# A minibinder against bacterial Immunity protein 26

The site on Immunity protein 26 poses a mixed chemical problem. It is largely loop, with tryptophans and isoleucines set among glycines and charged, mostly acidic, residues. A binder has to cover the hydrophobic groups while accommodating the polar ones beside them.

Target sequence: MARKKQKWQVGDYFGIPIEDDFLAVGQILGKYDWIGVACLITKMKISSKNLPLYEDIKIDKNDIISAMFITEESLDKGFWPIIQQGIVNKSILKQYFPNIDLIEQGNIIGINTEGSAIIDDFIKAYFSLAPWDDWHDPEYLDKLLISPDKKPENLIYKNK

Starting binder, 64 residues: MSDEAQEVYDKLVEKIRKKPNATLLKAEMREEPNGRKIIIEFEVEEEENGKKVIKNQEIIITFP

Structure prediction before any mutation:
Amino acid sequence: MARKKQKWQVGDYFGIPIEDDFLAVGQILGKYDWIGVACLITKMKISSKNLPLYEDIKIDKNDIISAMFITEESLDKGFWPIIQQGIVNKSILKQYFPNIDLIEQGNIIGINTEGSAIIDDFIKAYFSLAPWDDWHDPEYLDKLLISPDKKPENLIYKNK
Amino acid sequence: MSDEAQEVYDKLVEKIRKKPNATLLKAEMREEPNGRKIIIEFEVEEEENGKKVIKNQEIIITFP
Repeated sequence: MARKKQKWQVGDYFGIPIEDDFLAVGQILGKYDWIGVACLITKMKISSKNLPLYEDIKIDKNDIISAMFITEESLDKGFWPIIQQGIVNKSILKQYFPNIDLIEQGNIIGINTEGSAIIDDFIKAYFSLAPWDDWHDPEYLDKLLISPDKKPENLIYKNK
Repeated sequence: MSDEAQEVYDKLVEKIRKKPNATLLKAEMREEPNGRKIIIEFEVEEEENGKKVIKNQEIIITFP
């Protein structure tokens, strides 16, 4: 599939390629100078063969597996296709990004952003397509989980 | 794209240099055992109650 420059906006749901024709669903919750985009990453899967979707995407709270600031490159380059425009739930934004009011006032000290490519690795490992612990810090992906109880039981491990 | 970290680094540095009320203090791409890290420090001059105030900003981005 050819990657093209892509327009996107806050509220958009996007697809993260897993394997073949499947996408994991994420949502852009906000765009912030210097630190990138606040996004939700979910374990919800859709088939790209069933696009466009006729029904609105609804994110179940139990499907949320990560919330983080990421760089914009995978969205800009179309590596993560836009699926639907959605509406940001501000209570969800504040729940998973409790510092968001300070960030909106320009206080970004102490905010860590991940390069967008890690999301591809996170999703592949989450769905047992790559080792969960194949980083110098073997707990790197554990730290990306929204909580330890979101860790699946059937992960592939390179080591221990 | 083969080097997302370099693209992000270059884009951020350029954006800060084009910002008229900003001064770039440090721009570093640090190689670490678990990947690369961008560390950028800059100042922004703002007005508060008619006085000029310098505010420090820090950007930290990790590419494992």

The structures and binding effects described here come from computer prediction, not experiment.

The binder's first helix lies against target W34 and E73, its third strand pairs with the target backbone at T113 and G115, and its C-terminus sits by target W135. Each trial makes three replacements in the reference, the best design so far, which is initially the starting binder.

## Trial 1: E7Q, K15E, I61W

Versus the reference, the E7Q, K15E, I61W variant is predicted to be a much weaker binder. The helix loses its salt bridges from E7 to target K77 and from K15 to target D33. The new strand tryptophan reaches target W34, I35 and G36, apparently without compensating. The reference stays.

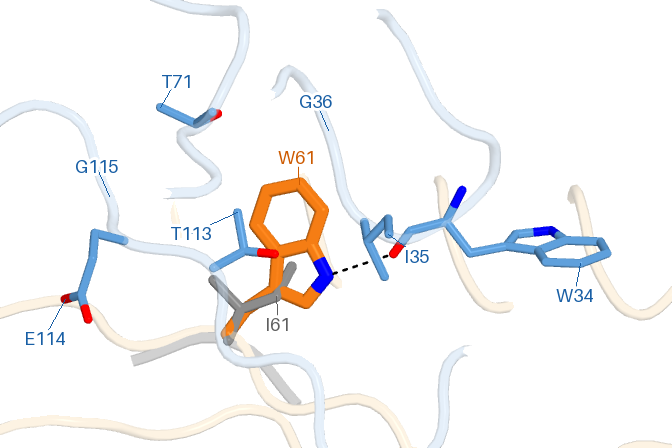
I61W near target W34, I35 and T113, with the old side chain gray, the new one orange and target residues blue. Only one of the repeated predictions is pictured each time, with dashes for its possible hydrogen bonds; the text counts only contacts that most of the models share.

## Trial 2: E4L, I59E, F63Q

E4L, I59E and F63Q greatly weaken predicted binding, leaving no reliable placement on the target. Leucine cannot make the helix's hydrogen bonds from E4 to target T71 and S116. The strand replacements put polar groups where hydrophobic ones meet target W34 and G115. Any could be responsible, and none is kept.

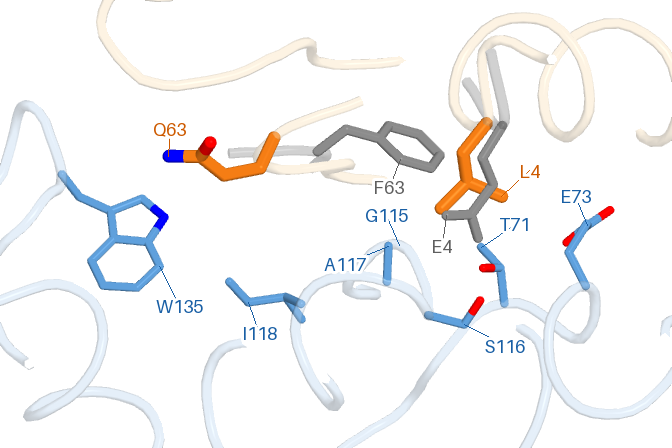
E4L and F63Q, laid onto the earlier design's pose, near target T71, G115 and S116.

## Trial 3: N56R, Q57A, E58V

The N56R, Q57A, E58V variant is modelled to engage the target less strongly than the reference. On the strand, V58 gains backbone hydrogen bonds to target I108 and G110, while R56 still only grazes target I109. A57 loses glutamine's hydrogen bond to target G106, a possible cause. The reference stands.

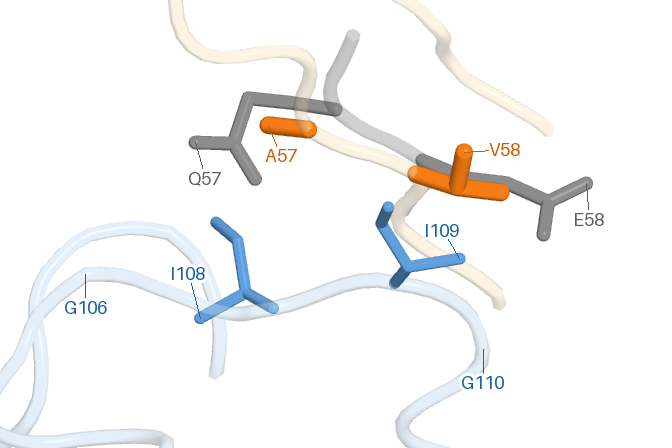
E58V and Q57A beside target G106, I108, I109 and G110.

## Trial 4: K15F, N56W, E58F

If K15F, N56W and E58F go ahead, the reference is expected to be by far the better binder, so it stays. The variant's position is uncertain. Phenylalanine cannot replace K15's salt bridge to target D33, and the other two aromatics occupy strand positions that only brush target I109.

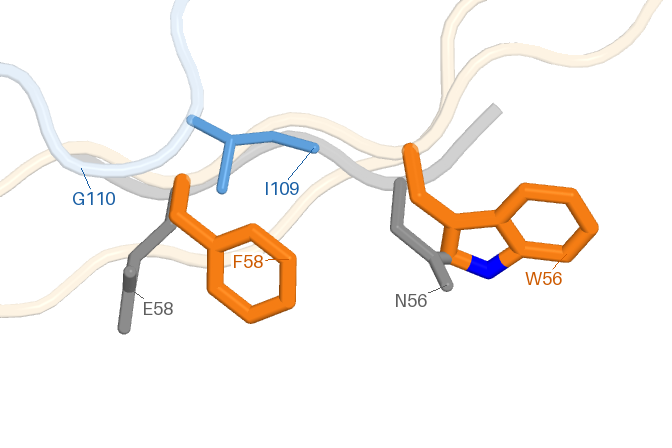
E58F and N56W near target I109 and G110.

## Trial 5: E4R, K15I, E47D

The model suggests that E4R, K15I and E47D loosen binding greatly, and it settles on no dependable complex. Both helix replacements remove polar partners, for target T71 and S116 at position 4 and target D33 at position 15. Binder E47, in the second strand, has no lasting contact to lose. All are dropped.

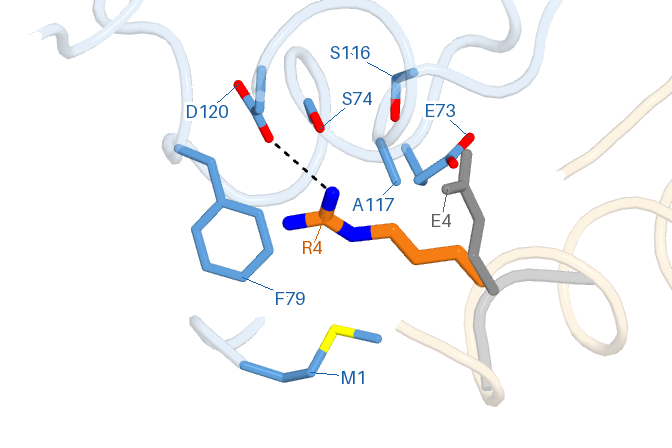
E4R with target E73, S116 and D120.

## Trial 6: V8I, N34H, N56P

Under V8I, N34H and N56P, predicted affinity hardly moves. Helix residue I8 keeps contact with target T71 but loses E73, loop residue H34 settles against target H136, and P56 remains marginal. Binder E4 trades hydrogen bonds for a salt bridge to target K77. These shifts may cancel, and the reference remains.

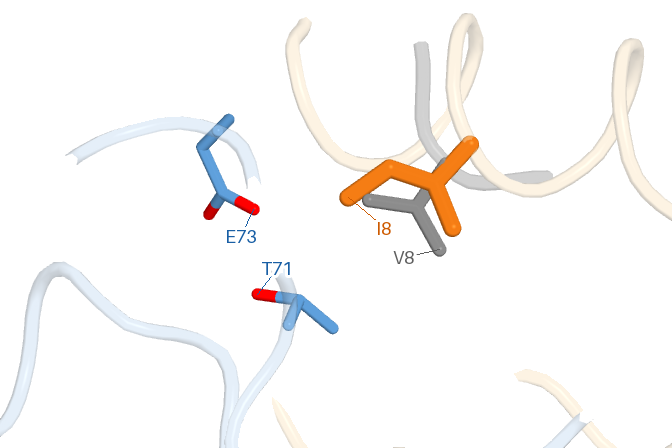
V8I beside target T71 and E73.

## Trial 7: E4L, K11P, Q57A

Against the reference, the E4L, K11P, Q57A variant is predicted to bind far more weakly, with no trustworthy pose. It removes the side chains that hydrogen-bond to target T71, S116 and G106, along with K11's salt bridge to target E73. Proline may also distort the helix. Nothing carries forward.

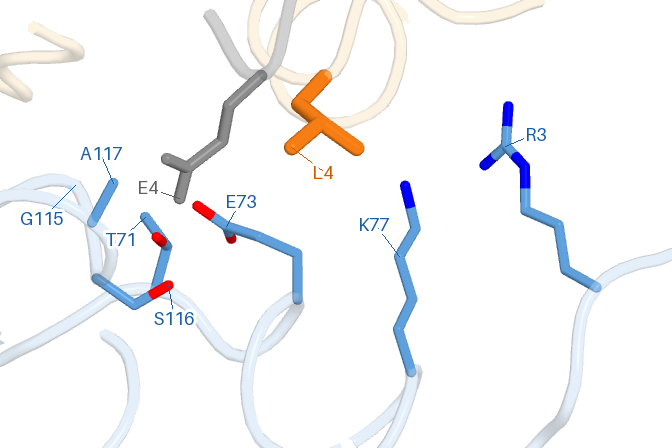
E4L near target T71, E73 and S116.

## Trial 8: N56R, I60Q, P64R

N56R, I60Q and P64R strengthen predicted binding. The terminal proline offers only packing against target I118, W135 and Y140. Arginine keeps the W135 contact, forms salt bridges with target D121 and D134, and hydrogen-bonds to the D134 backbone. Since positions 56 and 60 keep their earlier contacts, this charge pairing is a plausible explanation, though it is not isolated. The variant becomes the reference.

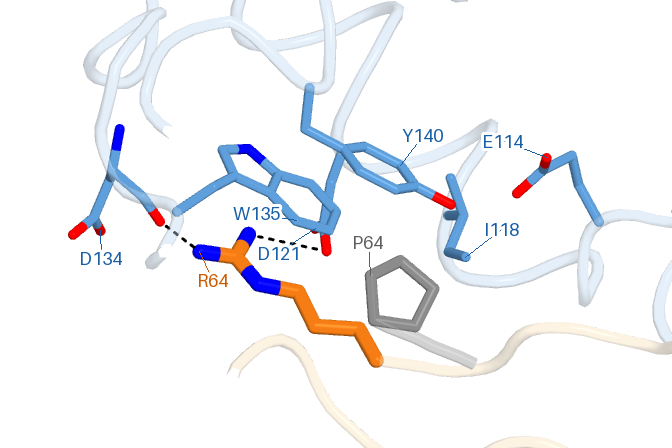
P64R among target D121, D134 and W135.

## Trial 9: Q57Y, T62R, R64A

The Q57Y, T62R, R64A variant is computed to hold the target less firmly than the reference. On the strand, Y57 adds packing on target W34 but loses the G106 hydrogen bond, and R62 pairs with target E114. Those gains apparently fall short, with A64 unable to bridge to target D121 and D134. The reference holds.

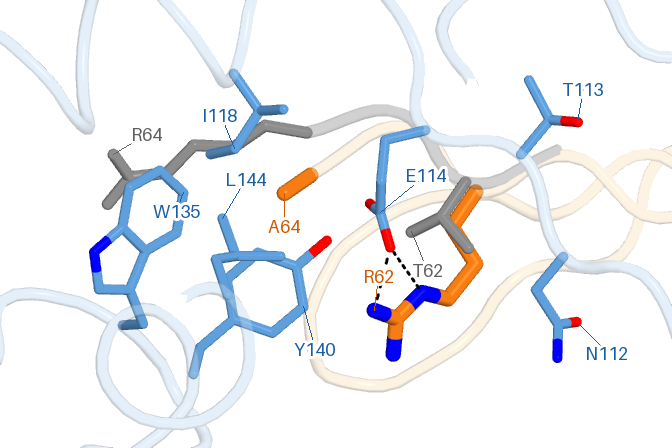
T62R and R64A near target E114, W135 and Y140.

## Trial 10: E7K, L12I, K19Q

With E7K, L12I and K19Q, the reference is expected to remain much the better binder, and is retained. Binder I12 and Q19 still contact target W34. At helix position 7, however, a salt bridge to target K77 becomes a meeting of positive charges, and nearby binder E4 loses its hydrogen bonds to target S116.

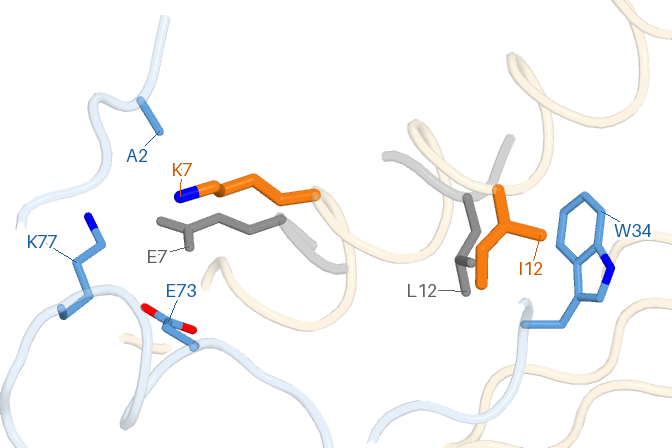
E7K and L12I with target W34, E73 and K77.

## Trial 11: E4H, E7H, K15V

The modelled complex suggests that E4H, E7H and K15V loosen binding considerably. H4 hydrogen-bonds to target E73 and V15 still touches target W34, but the helix loses its salt bridges to target K77, D33 and E73. That probably undermines its hold, and the variant is set aside.

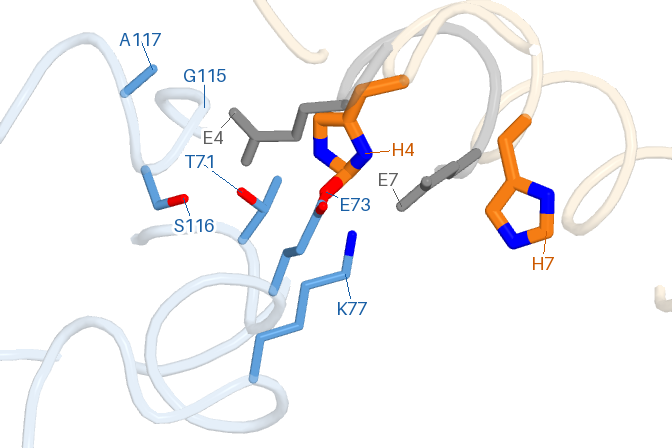
E4H and E7H near target E73, K77 and S116.

## Trial 12: K11R, K19M, R64G

Under K11R, K19M and R64G, predicted affinity falls. R11 preserves the salt bridge to target E73 and M19 the packing on target W34. Glycine gives up the terminal salt bridges and scarcely reaches target W135, making it the likeliest cause. The reference is unchanged.

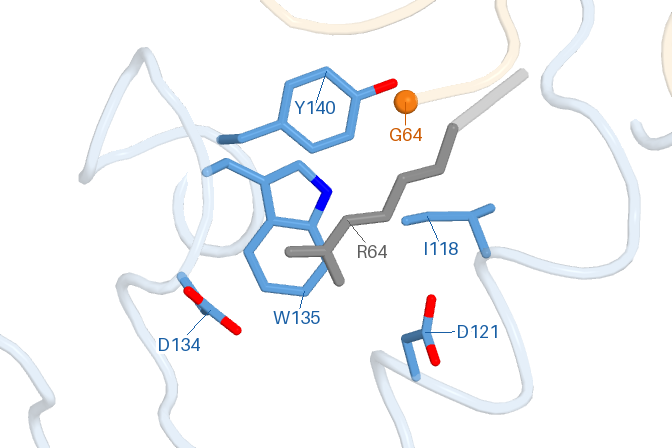
R64G near target D121, D134 and W135.

## Trial 13: V8M, F42L, T62F

The V8M, F42L, T62F variant is predicted to be far weaker than the reference, and cannot be placed with confidence. M8 is larger than the valine against target E73, L42 removes a ring from beside target W34, and F62 lacks threonine's hydroxyl for target N112. Crowding may contribute. None is adopted.

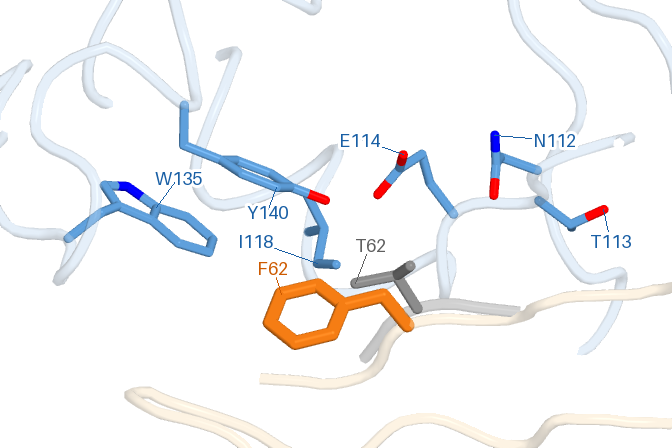
T62F near target N112, T113 and I118.

## Trial 14: K15S, K19R, I59R

K15S, K19R and I59R weaken predicted binding. Loop residue R19 takes over the salt bridge to target D33 that S15 loses. R59 extends the strand's contact from target W34 to I35, I108 and I111, but placing a charge among these hydrophobic groups may be costly. The reference stays.

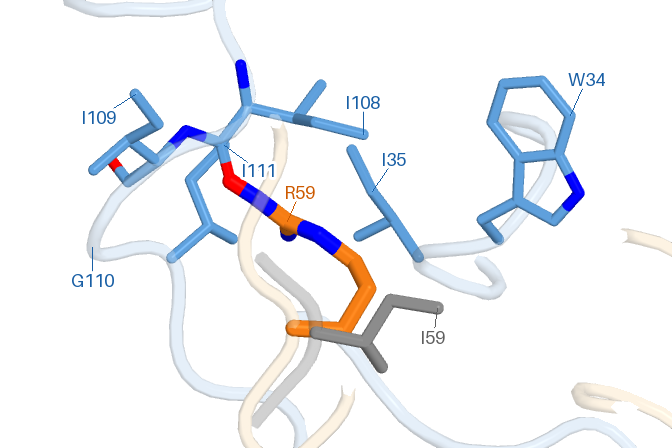
I59R among target W34, I35, I108 and I111.

## Trial 15: N34G, F42L, R64P

The N34G, F42L, R64P variant is expected to engage the target less strongly than the reference, which is kept. L42 still meets target W34. G34 loses the loop's hydrogen bonds to target H136 and D137, and P64 restores the original packing without salt bridges. Both losses plausibly loosen this end of the interface.

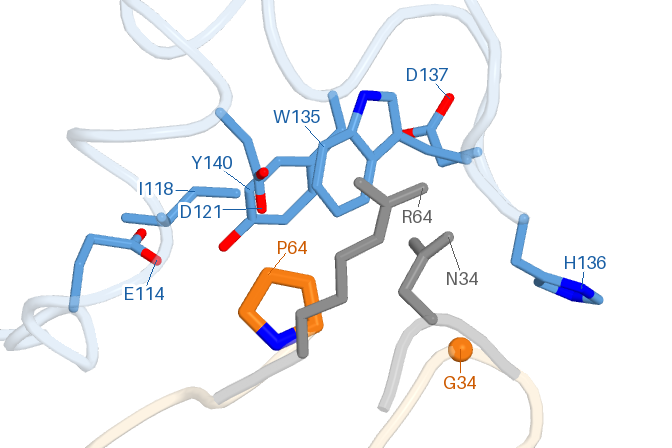
R64P and N34G near target D121, W135 and H136.

## Trial 16: V8A, N34Q, R64K

If V8A, N34Q and R64K go in, the reference is predicted to remain the better binder, so they are discarded. A8 loses target E73, and the longer Q34 misses the backbone of target H136 and D137. K64 pairs with target D121 but not D134, suggesting that lysine only partly substitutes for arginine.

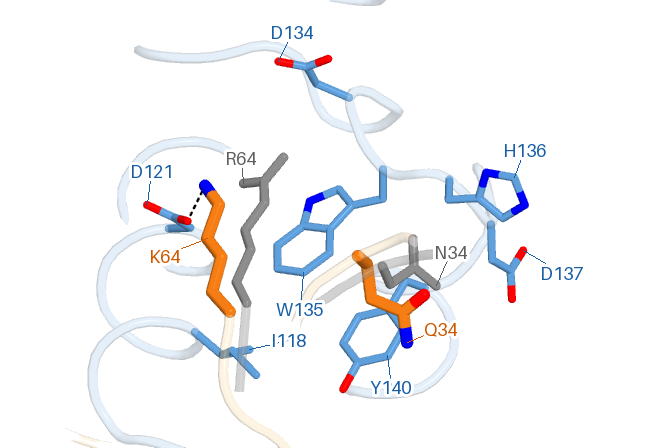
R64K and N34Q near target D121, D134 and H136.

## Trial 17: E4D, N34D, I59F

The modelled complex suggests that E4D, N34D and I59F tighten binding. F59 reaches beyond target W34 to I35, I108 and I111, as arginine does in trial 14, but without a charge. Strand pairing extends to target G110 and I111. Binder D34 keeps the loop's hydrogen bonds and adds contact with target Y140. D4 gives up glutamate's hydrogen bonds and replaces binder E7 as the partner of target K77. Credit cannot be divided, and all three enter the new reference.

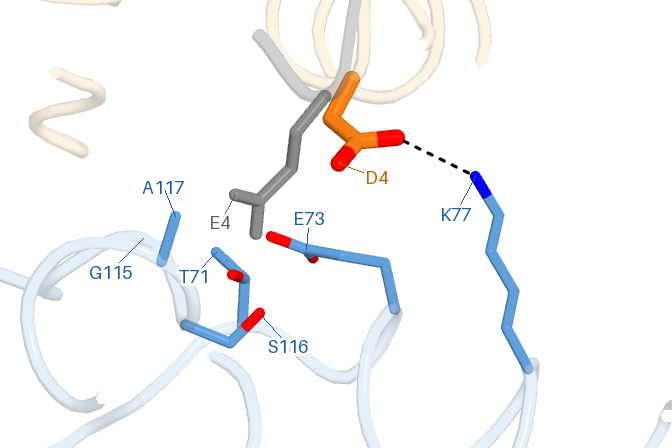
E4D near target E73, K77 and S116.

## Trial 18: F42E, R56P, R64A

Under F42E, R56P and R64A, predicted affinity drops sharply. E42 loses the packing on target W34, and A64 the salt bridge to target D121, while position 56 remains peripheral. Binder D4 also parts from target K77. The losses span the interface, and the reference stands.

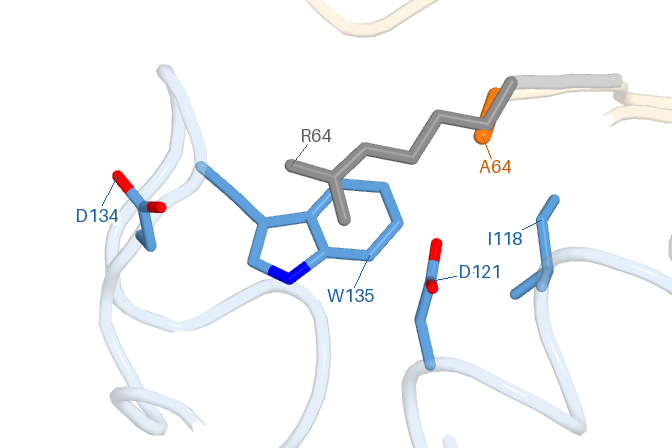
R64A with target I118, D121, D134 and W135.

## Trial 19: L12F, D34E, E58M

Versus the reference, the L12F, D34E, E58M variant is predicted to be much weaker, and is not kept. F12 still meets target W34, binder E34 retains the loop's contacts, and M58 adds a backbone hydrogen bond to target I108. Binder K19 leaves target W34, but the contacts do not explain so large a decline.

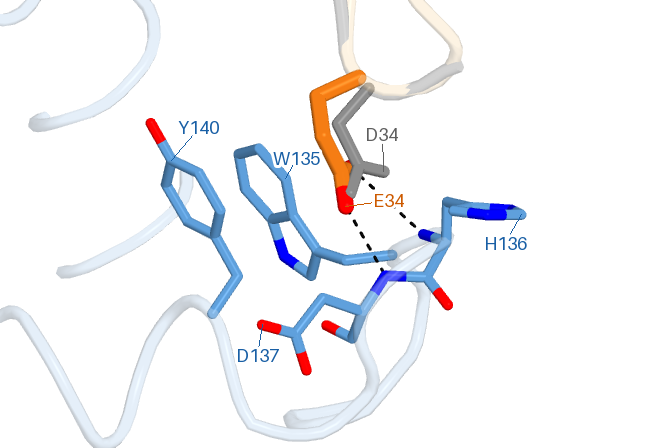
D34E beside target W135, H136, D137 and Y140.

## The final design

The best design comes from trial 17 and carries E4D, N34D, N56R, I59F, I60Q and P64R. It is predicted to bind far better than the starting binder, with a confidently modelled interface.

Final sequence: MSDDAQEVYDKLVEKIRKKPNATLLKAEMREEPDGRKIIIEFEVEEEENGKKVIKRQEFQITFR

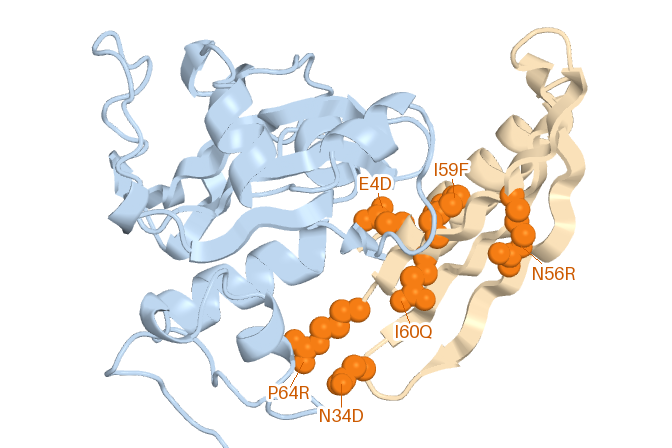
The final complex, with the target pale blue, the binder pale orange and side chains that differ from the start as orange spheres.

## What this target wants

Because replacements come in threes, each positional preference is an inference. The predictions favor a binder strand that pairs with the target backbone from G110 to G115, with Q57 hydrogen-bonding to target G106. They favor hydrophobic cover for target W34 from binder L12, I16, F42 and F59, the last also reaching the neighboring isoleucines.

Around this core, they favor arginine at binder position 64 for target D121 and D134, and a short aspartate or asparagine at 34 for the backbone of target H136 and D137. On the helix, they favor lysine at 15 for target D33 and an acid at 4 or 7 for target K77. Every variant that replaces K15 or R64 has weaker predicted binding.

The predictions argue against charge at binder positions 42 and 59, lysine at 7, and adding bulk at the expense of polar contacts. Extra contacts alone do not reliably improve predicted binding here.